User: A tryptophan sits on a loop at this site, with hydrophobic and polar residues around it. The target is a pyridoxamine 5'-phosphate oxidase N-terminal domain-containing protein from an unclassified Acidobacteriota bacterium, and the design is a 68-residue minibinder.

Target sequence: MSVRLKPILPDELFNLMNGEHLDQLLNRVVFLITVDEGGWPYAAILSYLEVIAPDRSSIRLAPWTNSTTTANLRRNGSVTLLVVDEGLAYYIQGTATELRRELEGFPGMAKIEVRIESILQDNALDYEGAARITTGIRFENPQRDAADIERGRRVLAALRQ

Starting binder: MALFGADGQEAMANLMEEFLERFGEDPSDEEYEEIAEILQLHFPFFPFSAAIAERLFNEFLEERRRQQ

Here is the predicted structure of the unmutated complex.
């Protein structure tokens, strides 16, 4: 059963998105759902190198500026982020605004701000017999090195400005 | 991660079209160094070299021919 929260990131979500634990999150994902031209939900996968919350009421994203996802957001700002991982199930609804078509220093990425409208928590209350998510999606990027990770930190810094 | 999804493939294809318009079908070795630098700015989470840039561009040209 799900619980509707205030449109303010609880500590659990904020700690994932505030940039302070990035080394532990490099291979984790955030799902992004937008509305395409046909009115269909359109899914994309982001990493925590492209997502940061500058405060508890907003989330900033660096999607590829020349992509269907970003075109969808420009046309219809309705967006849902899914954070589903070990012990976590959050569905964050918001309204997207493009702050910059090209993120400073990263011309292939947009700077998108999501104003949080609603948060639905679907990881059940912690009581005996409650269903729990035991693992999340993990990815591997075998060619990524320390320089790529440092560039990712610069993406997050540019998003935060 | 977005590089392997549909969004990443779209972004790459769009940039390759820009390279085709700017450099033609047969960029010089020096131009592939420039292409690699531009790729690195657009796709910061993945390393690019002139050799990788040449391979990607040639694959783009081959795919483009198949679809015409």

How do they meet?

Advisor: The structures here are computed, as is every judgment that a mutation helps, harms or preserves binding. That tryptophan, the target's W64, touches A11 in the binder's first helix and F43 in the loop after its second. The binder's N-terminus lies by the target's I45 and F139. Mutations are always in the binder, and each mutant is made from the running best and compared with it.

User: How does the mutant with M1→G, A2→F and D26→N fare against the starting design?

Advisor: It is predicted to fare better and becomes the running best. Binder M1 originally packs on the target's I45 and F139, while A2 makes little contact. Now F2 rests on F139, and the G1 backbone hydrogen-bonds to the target's E50 and W64. An aromatic ring plausibly suits this hydrophobic patch, though no mutation is tested alone. Binder position 26 has no lasting contact either way.

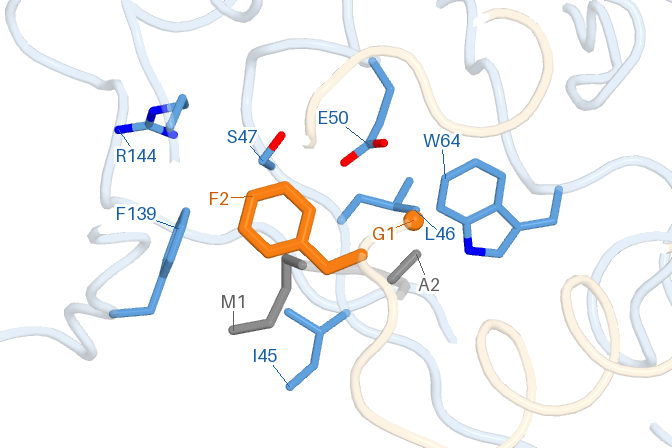
M1→G and A2→F near target I45, E50, W64 and F139, with the old binder laid onto the new pose, old side chains gray, new ones orange and target residues blue. Only one of the repeated predictions is pictured each time, with dashes for its possible hydrogen bonds; the description keeps to bonds found in a majority of the models.

User: How do N14→A and F19→L look for binding?

Advisor: Promising: predicted binding improves, and both join the running best. In the first helix, A14 gives up the asparagine's hydrogen bond to the backbone of target N66 but still packs there. Binder position 19 stays off the interface, so the contacts don't explain the gain.

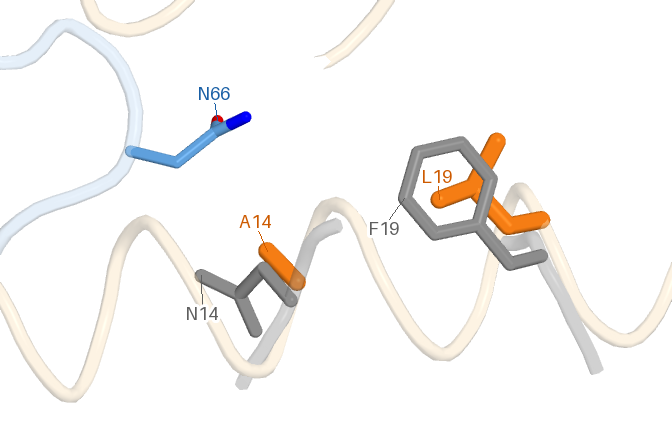
N14→A and F19→L, with target N66.

User: If the mutant with F2→D, Q40→D and F45→M were made, would it lose grip on the target?

Advisor: Yes, its predicted grip would loosen greatly. In the running best, binder F2 covers the target's V29, I45 and F139, and F45 nestles among its L49, E50, M109, G152 and V155. Both replacements shift toward target W64, and D40 drops the glutamine's contact with target R151. Vacating two largely hydrophobic patches probably costs the most.

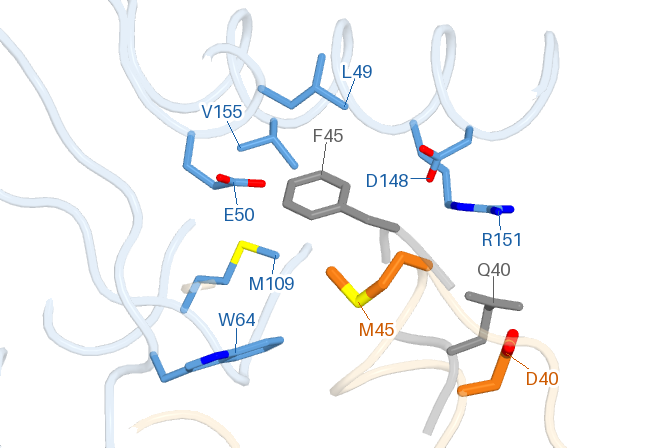
F45→M and Q40→D, with target L49, W64, M109, R151 and V155.

User: Do Q40→N, F43→V and P44→G weaken or strengthen binding?

Advisor: They weaken it sharply in the prediction, leaving no reliable bound arrangement. Binder P44 normally fits against the target's F106, M109, R151 and V155, and its backbone hydrogen-bonds to R151. Glycine removes that ring and frees the backbone, while valine offers target W64 less surface than F43 does. Either could matter.

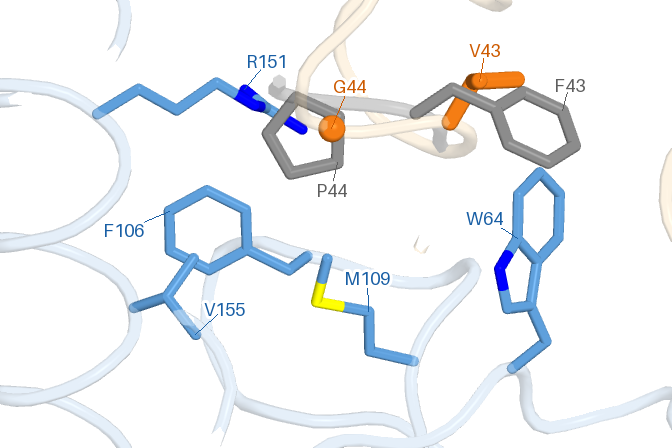
P44→G and F43→V, with target W64, F106, M109, R151 and V155.

User: How does the mutant with A6→P, Q40→R and L41→F compare with the running best?

Advisor: It is predicted to fare far worse. In the second helix, R40 loses contact with target R151, perhaps through like-charge repulsion. F41 trades leucine's packing on target P107 for a backbone hydrogen bond to R151. Binder position 6 only grazes target Y42 either way, though proline can disturb a helix.

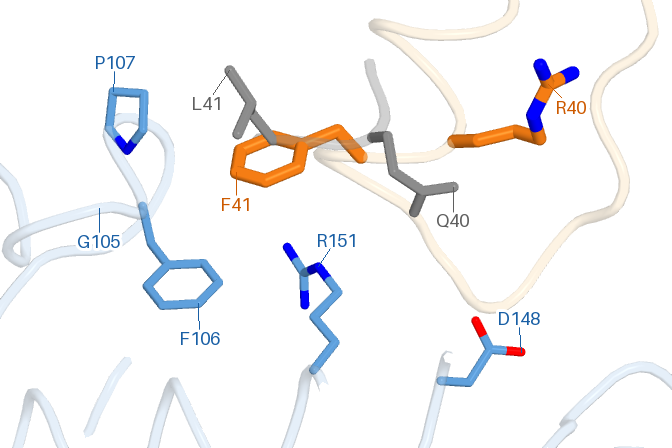
L41→F and Q40→R, with target F106, P107 and R151.

User: What is the outlook for A11→Q, F43→R and P44→M?

Advisor: Very poor; predicted binding deteriorates greatly, and the binder cannot be placed with confidence. In the running best, A11 and F43 both lie against target W64, and A11 makes a backbone hydrogen bond with target N66. Long polar side chains may not fit there, and methionine lacks the rigidity of binder P44.

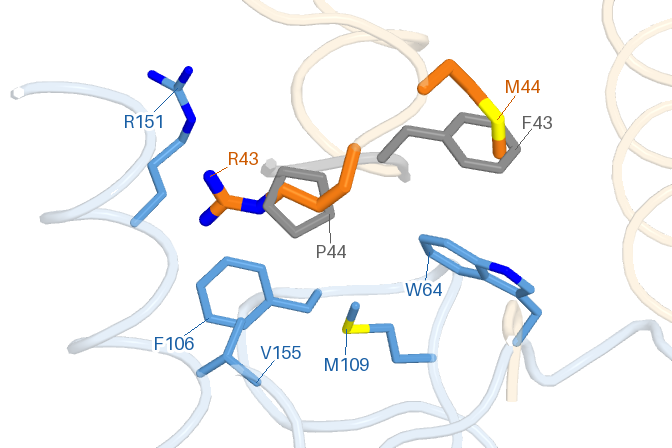
P44→M and F43→R laid onto the earlier design's pose, with target W64, F106, M109 and R151.

User: Would L41→F with F43→Y cost the binder its grip?

Advisor: Yes, the modelled grip would be far looser. Yet binder F41 keeps the contact with target P107 and adds G105, and Y43 still lies on target W64. The contacts give no clear reason, though the extra bulk or hydroxyl may fit badly.

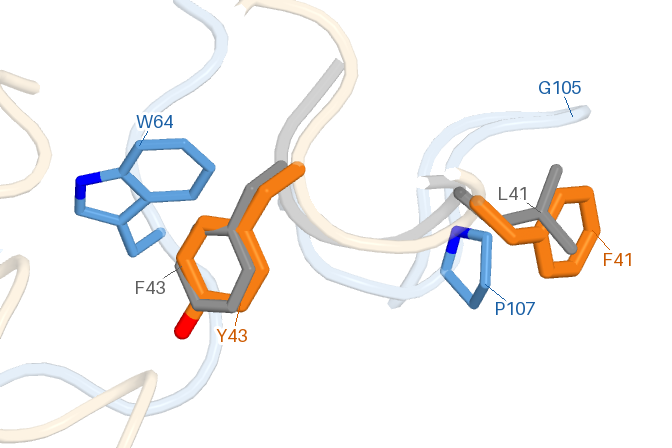
L41→F and F43→Y, with target W64, G105 and P107.

User: Is binding weaker or stronger with E10→H and H42→N?

Advisor: Weaker, by prediction. Binder E10 hydrogen-bonds to both the side chain and backbone of target T68, whereas histidine merely rests on target S67. Binder N42 gains a hydrogen bond to the backbone of target G108 but loses H42's packing on P107. A carboxylate seems the better partner for T68, although either loss may contribute.

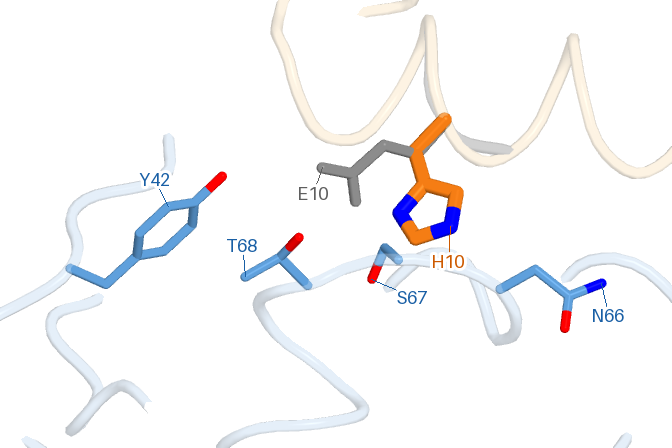
E10→H, with target N66, S67 and T68.

User: How does the mutant with F2→Y, L41→I and P44→D fare?

Advisor: Far worse in the prediction, and the binder shifts position. D44 forms salt bridges with the target's R151 and R154 but gives up proline's packing on F106, M109 and V155. Binder Y2 leaves the target's V29 and F139, while I41 stays on its P107. Charge pairing apparently cannot make up for the lost hydrophobic fit.

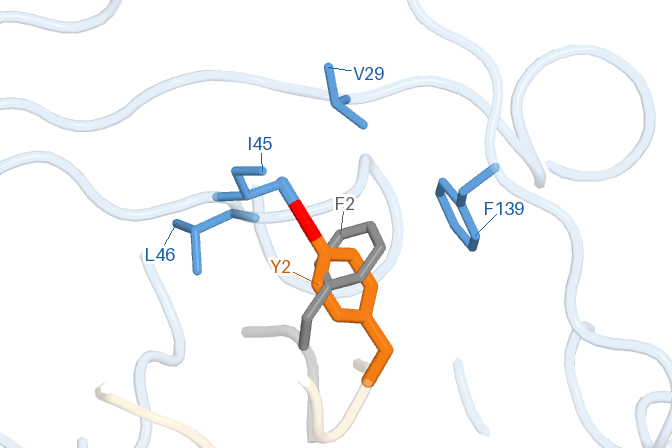
F2→Y, with target V29, I45, L46 and F139.

User: How do F2→V and P47→A look?

Advisor: Poor; computed binding deteriorates. Binder V2 only skims the target's I45, L46 and E50, while A47 keeps proline's contact with target Q143. That points to valine being too short for the patch F2 covers.

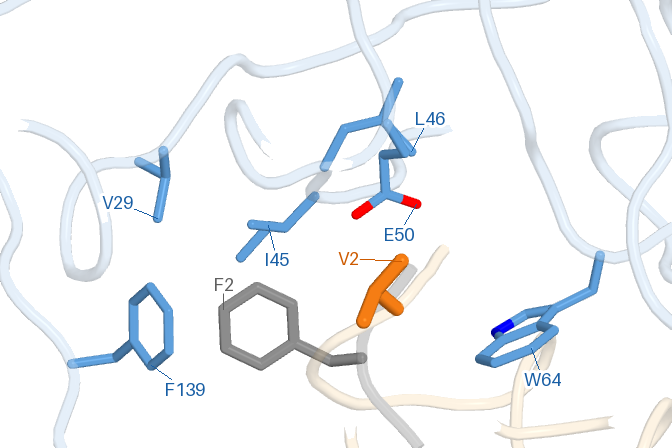
F2→V, with target V29, I45, L46 and F139.

User: Would a mutant carrying F2→H and F43→Y lose its hold?

Advisor: Yes, its hold is expected to loosen greatly. The more polar H2 leaves the target's V29, I45 and F139 for W64, and binder A14 comes off target N66. Y43 stays on W64, but both mutants containing it do badly, so its hydroxyl is also suspect.

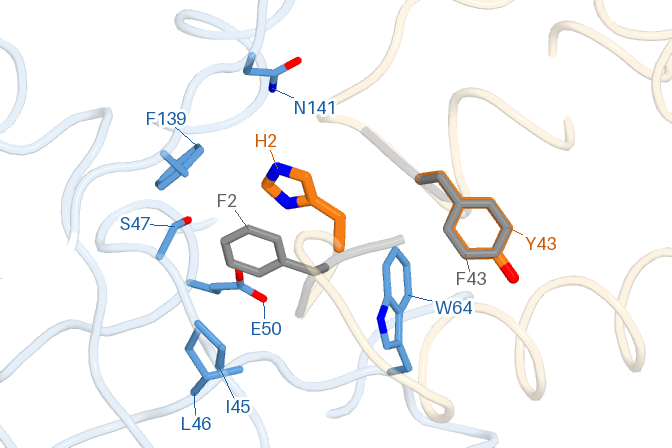
F2→H and F43→Y, with target I45, W64 and F139.

User: Do H42→Y, F46→N and P47→K weaken or strengthen binding?

Advisor: Neither; predicted binding is about steady, and the running best stays. Binder Y42 packs on the target's P107 and G108 as histidine does, and binder position 46 remains peripheral. K47 swaps proline's contact with target Q143 for salt bridges to D145 and D148, possibly offset by the positive charge of nearby R151.

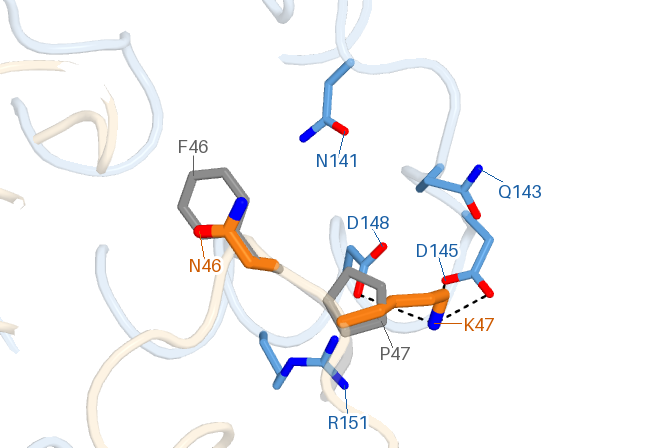
P47→K and F46→N, with target Q143, D145, D148 and R151.

User: How does the mutant with E10→L, A14→Q and F45→L compare?

Advisor: It is predicted to fare worse. Binder L10 cannot make glutamate's hydrogen bonds to target T68. L45 retains the target's L49, E50 and M109 but no longer reaches G152 or V155, suggesting an underfilled pocket. Binder Q14 packs on target N66, as alanine does.

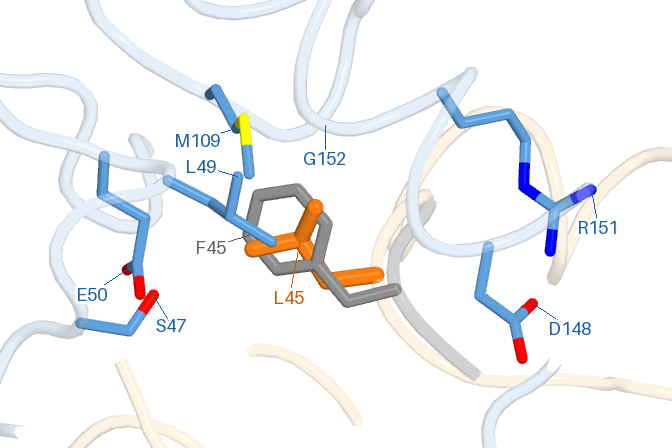
F45→L, with target L49, E50, M109 and G152.

User: How do A6→V and P44→V look for binding?

Advisor: Very poor; modelled binding falls steeply. Binder V6 still just brushes target Y42. V44 keeps the target's F106 and R151, including the backbone hydrogen bond, but loses M109 and V155. Proline's shape may therefore matter beyond its hydrophobicity.

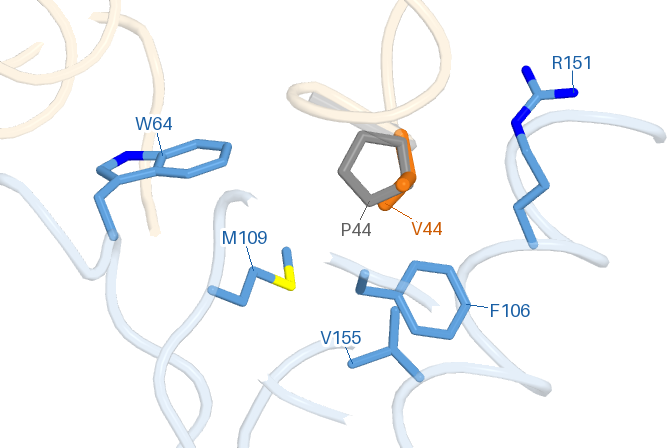
P44→V, with target F106, M109, R151 and V155.

User: With F2→M, P44→V and P47→Y, would the grip slip?

Advisor: Yes, it is predicted to loosen. Binder M2 covers phenylalanine's patch plus target L46, and Y47 stays on target Q143. V44 again misses the target's M109 and V155, making it the likeliest cause. The drop is smaller than in the previous mutant, so the accompanying mutations seem to matter too.

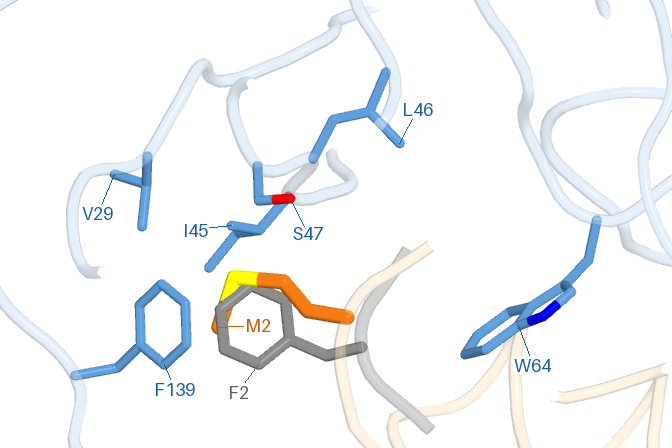
F2→M, with target V29, I45, L46 and F139.

User: Do F2→Y and E10→D weaken or strengthen the interaction?

Advisor: The prediction is that they weaken it. Binder D10 preserves the hydrogen bonds to target T68, while Y2 holds the target's I45 and F139 but loses V29. A hydroxyl may be unwelcome in that patch, though the shorter acid could also contribute.

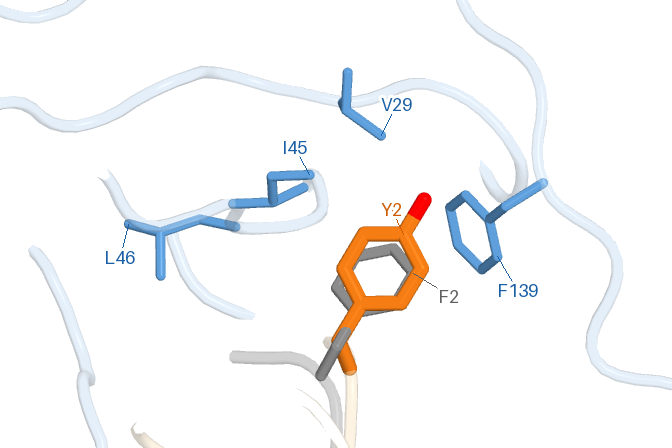
F2→Y, with target V29, I45 and F139.

User: How does the mutant with A14→L, H42→Y and F45→P fare?

Advisor: Far worse, as modelled. Binder P45 hardly reaches the pocket around the target's L49 and M109 that phenylalanine fills, which is probably the main loss. Binder L14 and Y42 keep their predecessors' contacts, although A11 loses its backbone hydrogen bond with target N66.

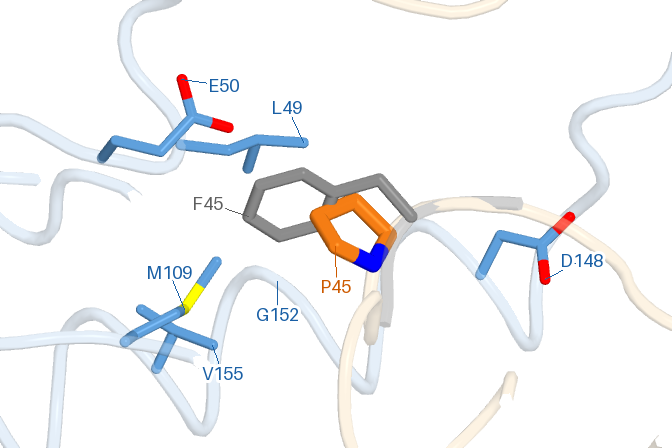
F45→P, with target L49, M109, G152 and V155.

User: What is the outlook for D7→I and F43→I?

Advisor: Very poor; predicted binding drops greatly, and no dependable complex emerges. Binder D7 normally packs on the target's S67 and T69 and hydrogen-bonds to the side chain and backbone of T69. Isoleucine cannot supply those bonds, nor can it offer target W64 the flat face of F43.

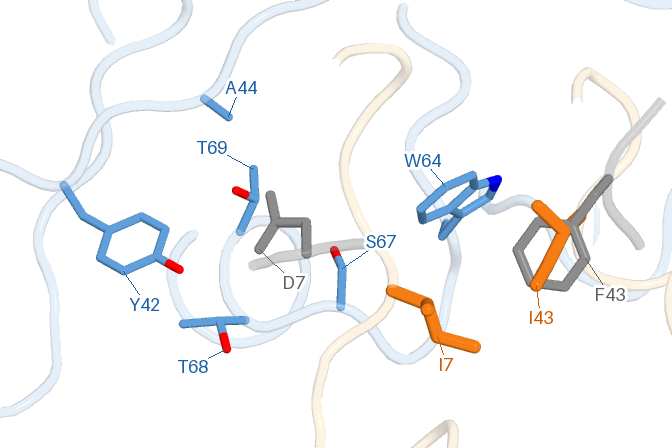
D7→I and F43→I, with target W64, S67 and T69.

User: Would the mutant with D7→E, P44→R and F45→H lose grip?

Advisor: Yes, its computed grip would be much looser. Binder E7 keeps the bonds to target T69 and adds one to target Y42, so the loop is the likelier problem. R44 retains only target R151, and H45 leaves the hydrophobic pocket to skim the target's Q143, D148 and R151.

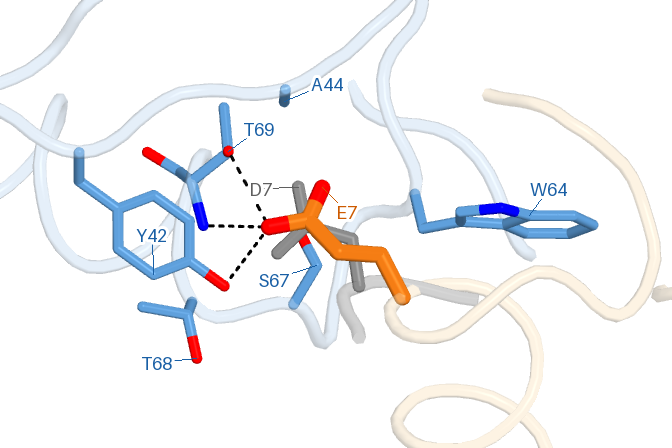
D7→E, with target Y42, S67 and T69.

User: Which design is best overall?

Advisor: The one carrying M1→G, A2→F, D26→N, N14→A and F19→L. It is predicted to bind far better than the start, with a confidently modelled interface.

Final binder: GFLFGADGQEAMAALMEELLERFGENPSDEEYEEIAEILQLHFPFFPFSAAIAERLFNEFLEERRRQQ

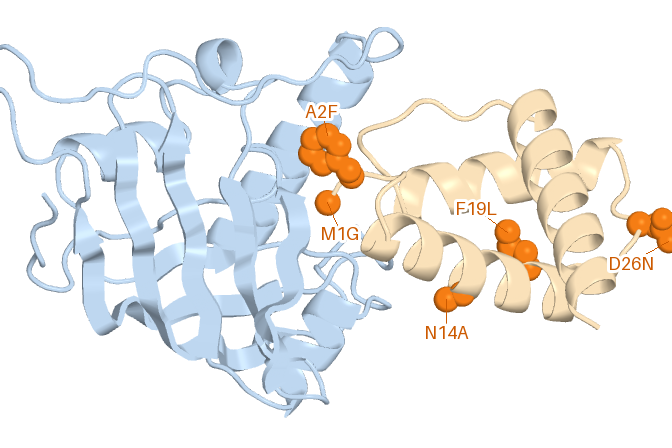
The whole final complex, with the target pale blue, the binder pale orange and side chains that differ from the start as orange spheres.

User: What does this target want from a binder?

Advisor: The predictions favor two hydrophobic anchors. One is binder F2, over the target's V29, I45 and F139. The other is the loop after the second helix, with F43 against target W64, rigid P44 against F106, M109, R151 and V155, and F45 in the pocket by L49 and M109. Binder Q40, L41 and H42 support that loop from the target's R151, P107 and G108.

In the first helix, they favor acidic D7 and E10 to hydrogen-bond with the target's T69 and T68, and small side chains at 11 and 14 beside its W64 and N66. Binder positions 42, 46 and 47 appear more tolerant.

They disfavor smaller or more polar side chains at the anchors, even tyrosine for phenylalanine at 2 or 43, as well as replacing P44 or trading hydrophobic packing for salt bridges. Every mutant combines mutations, so these single-position preferences remain inferences.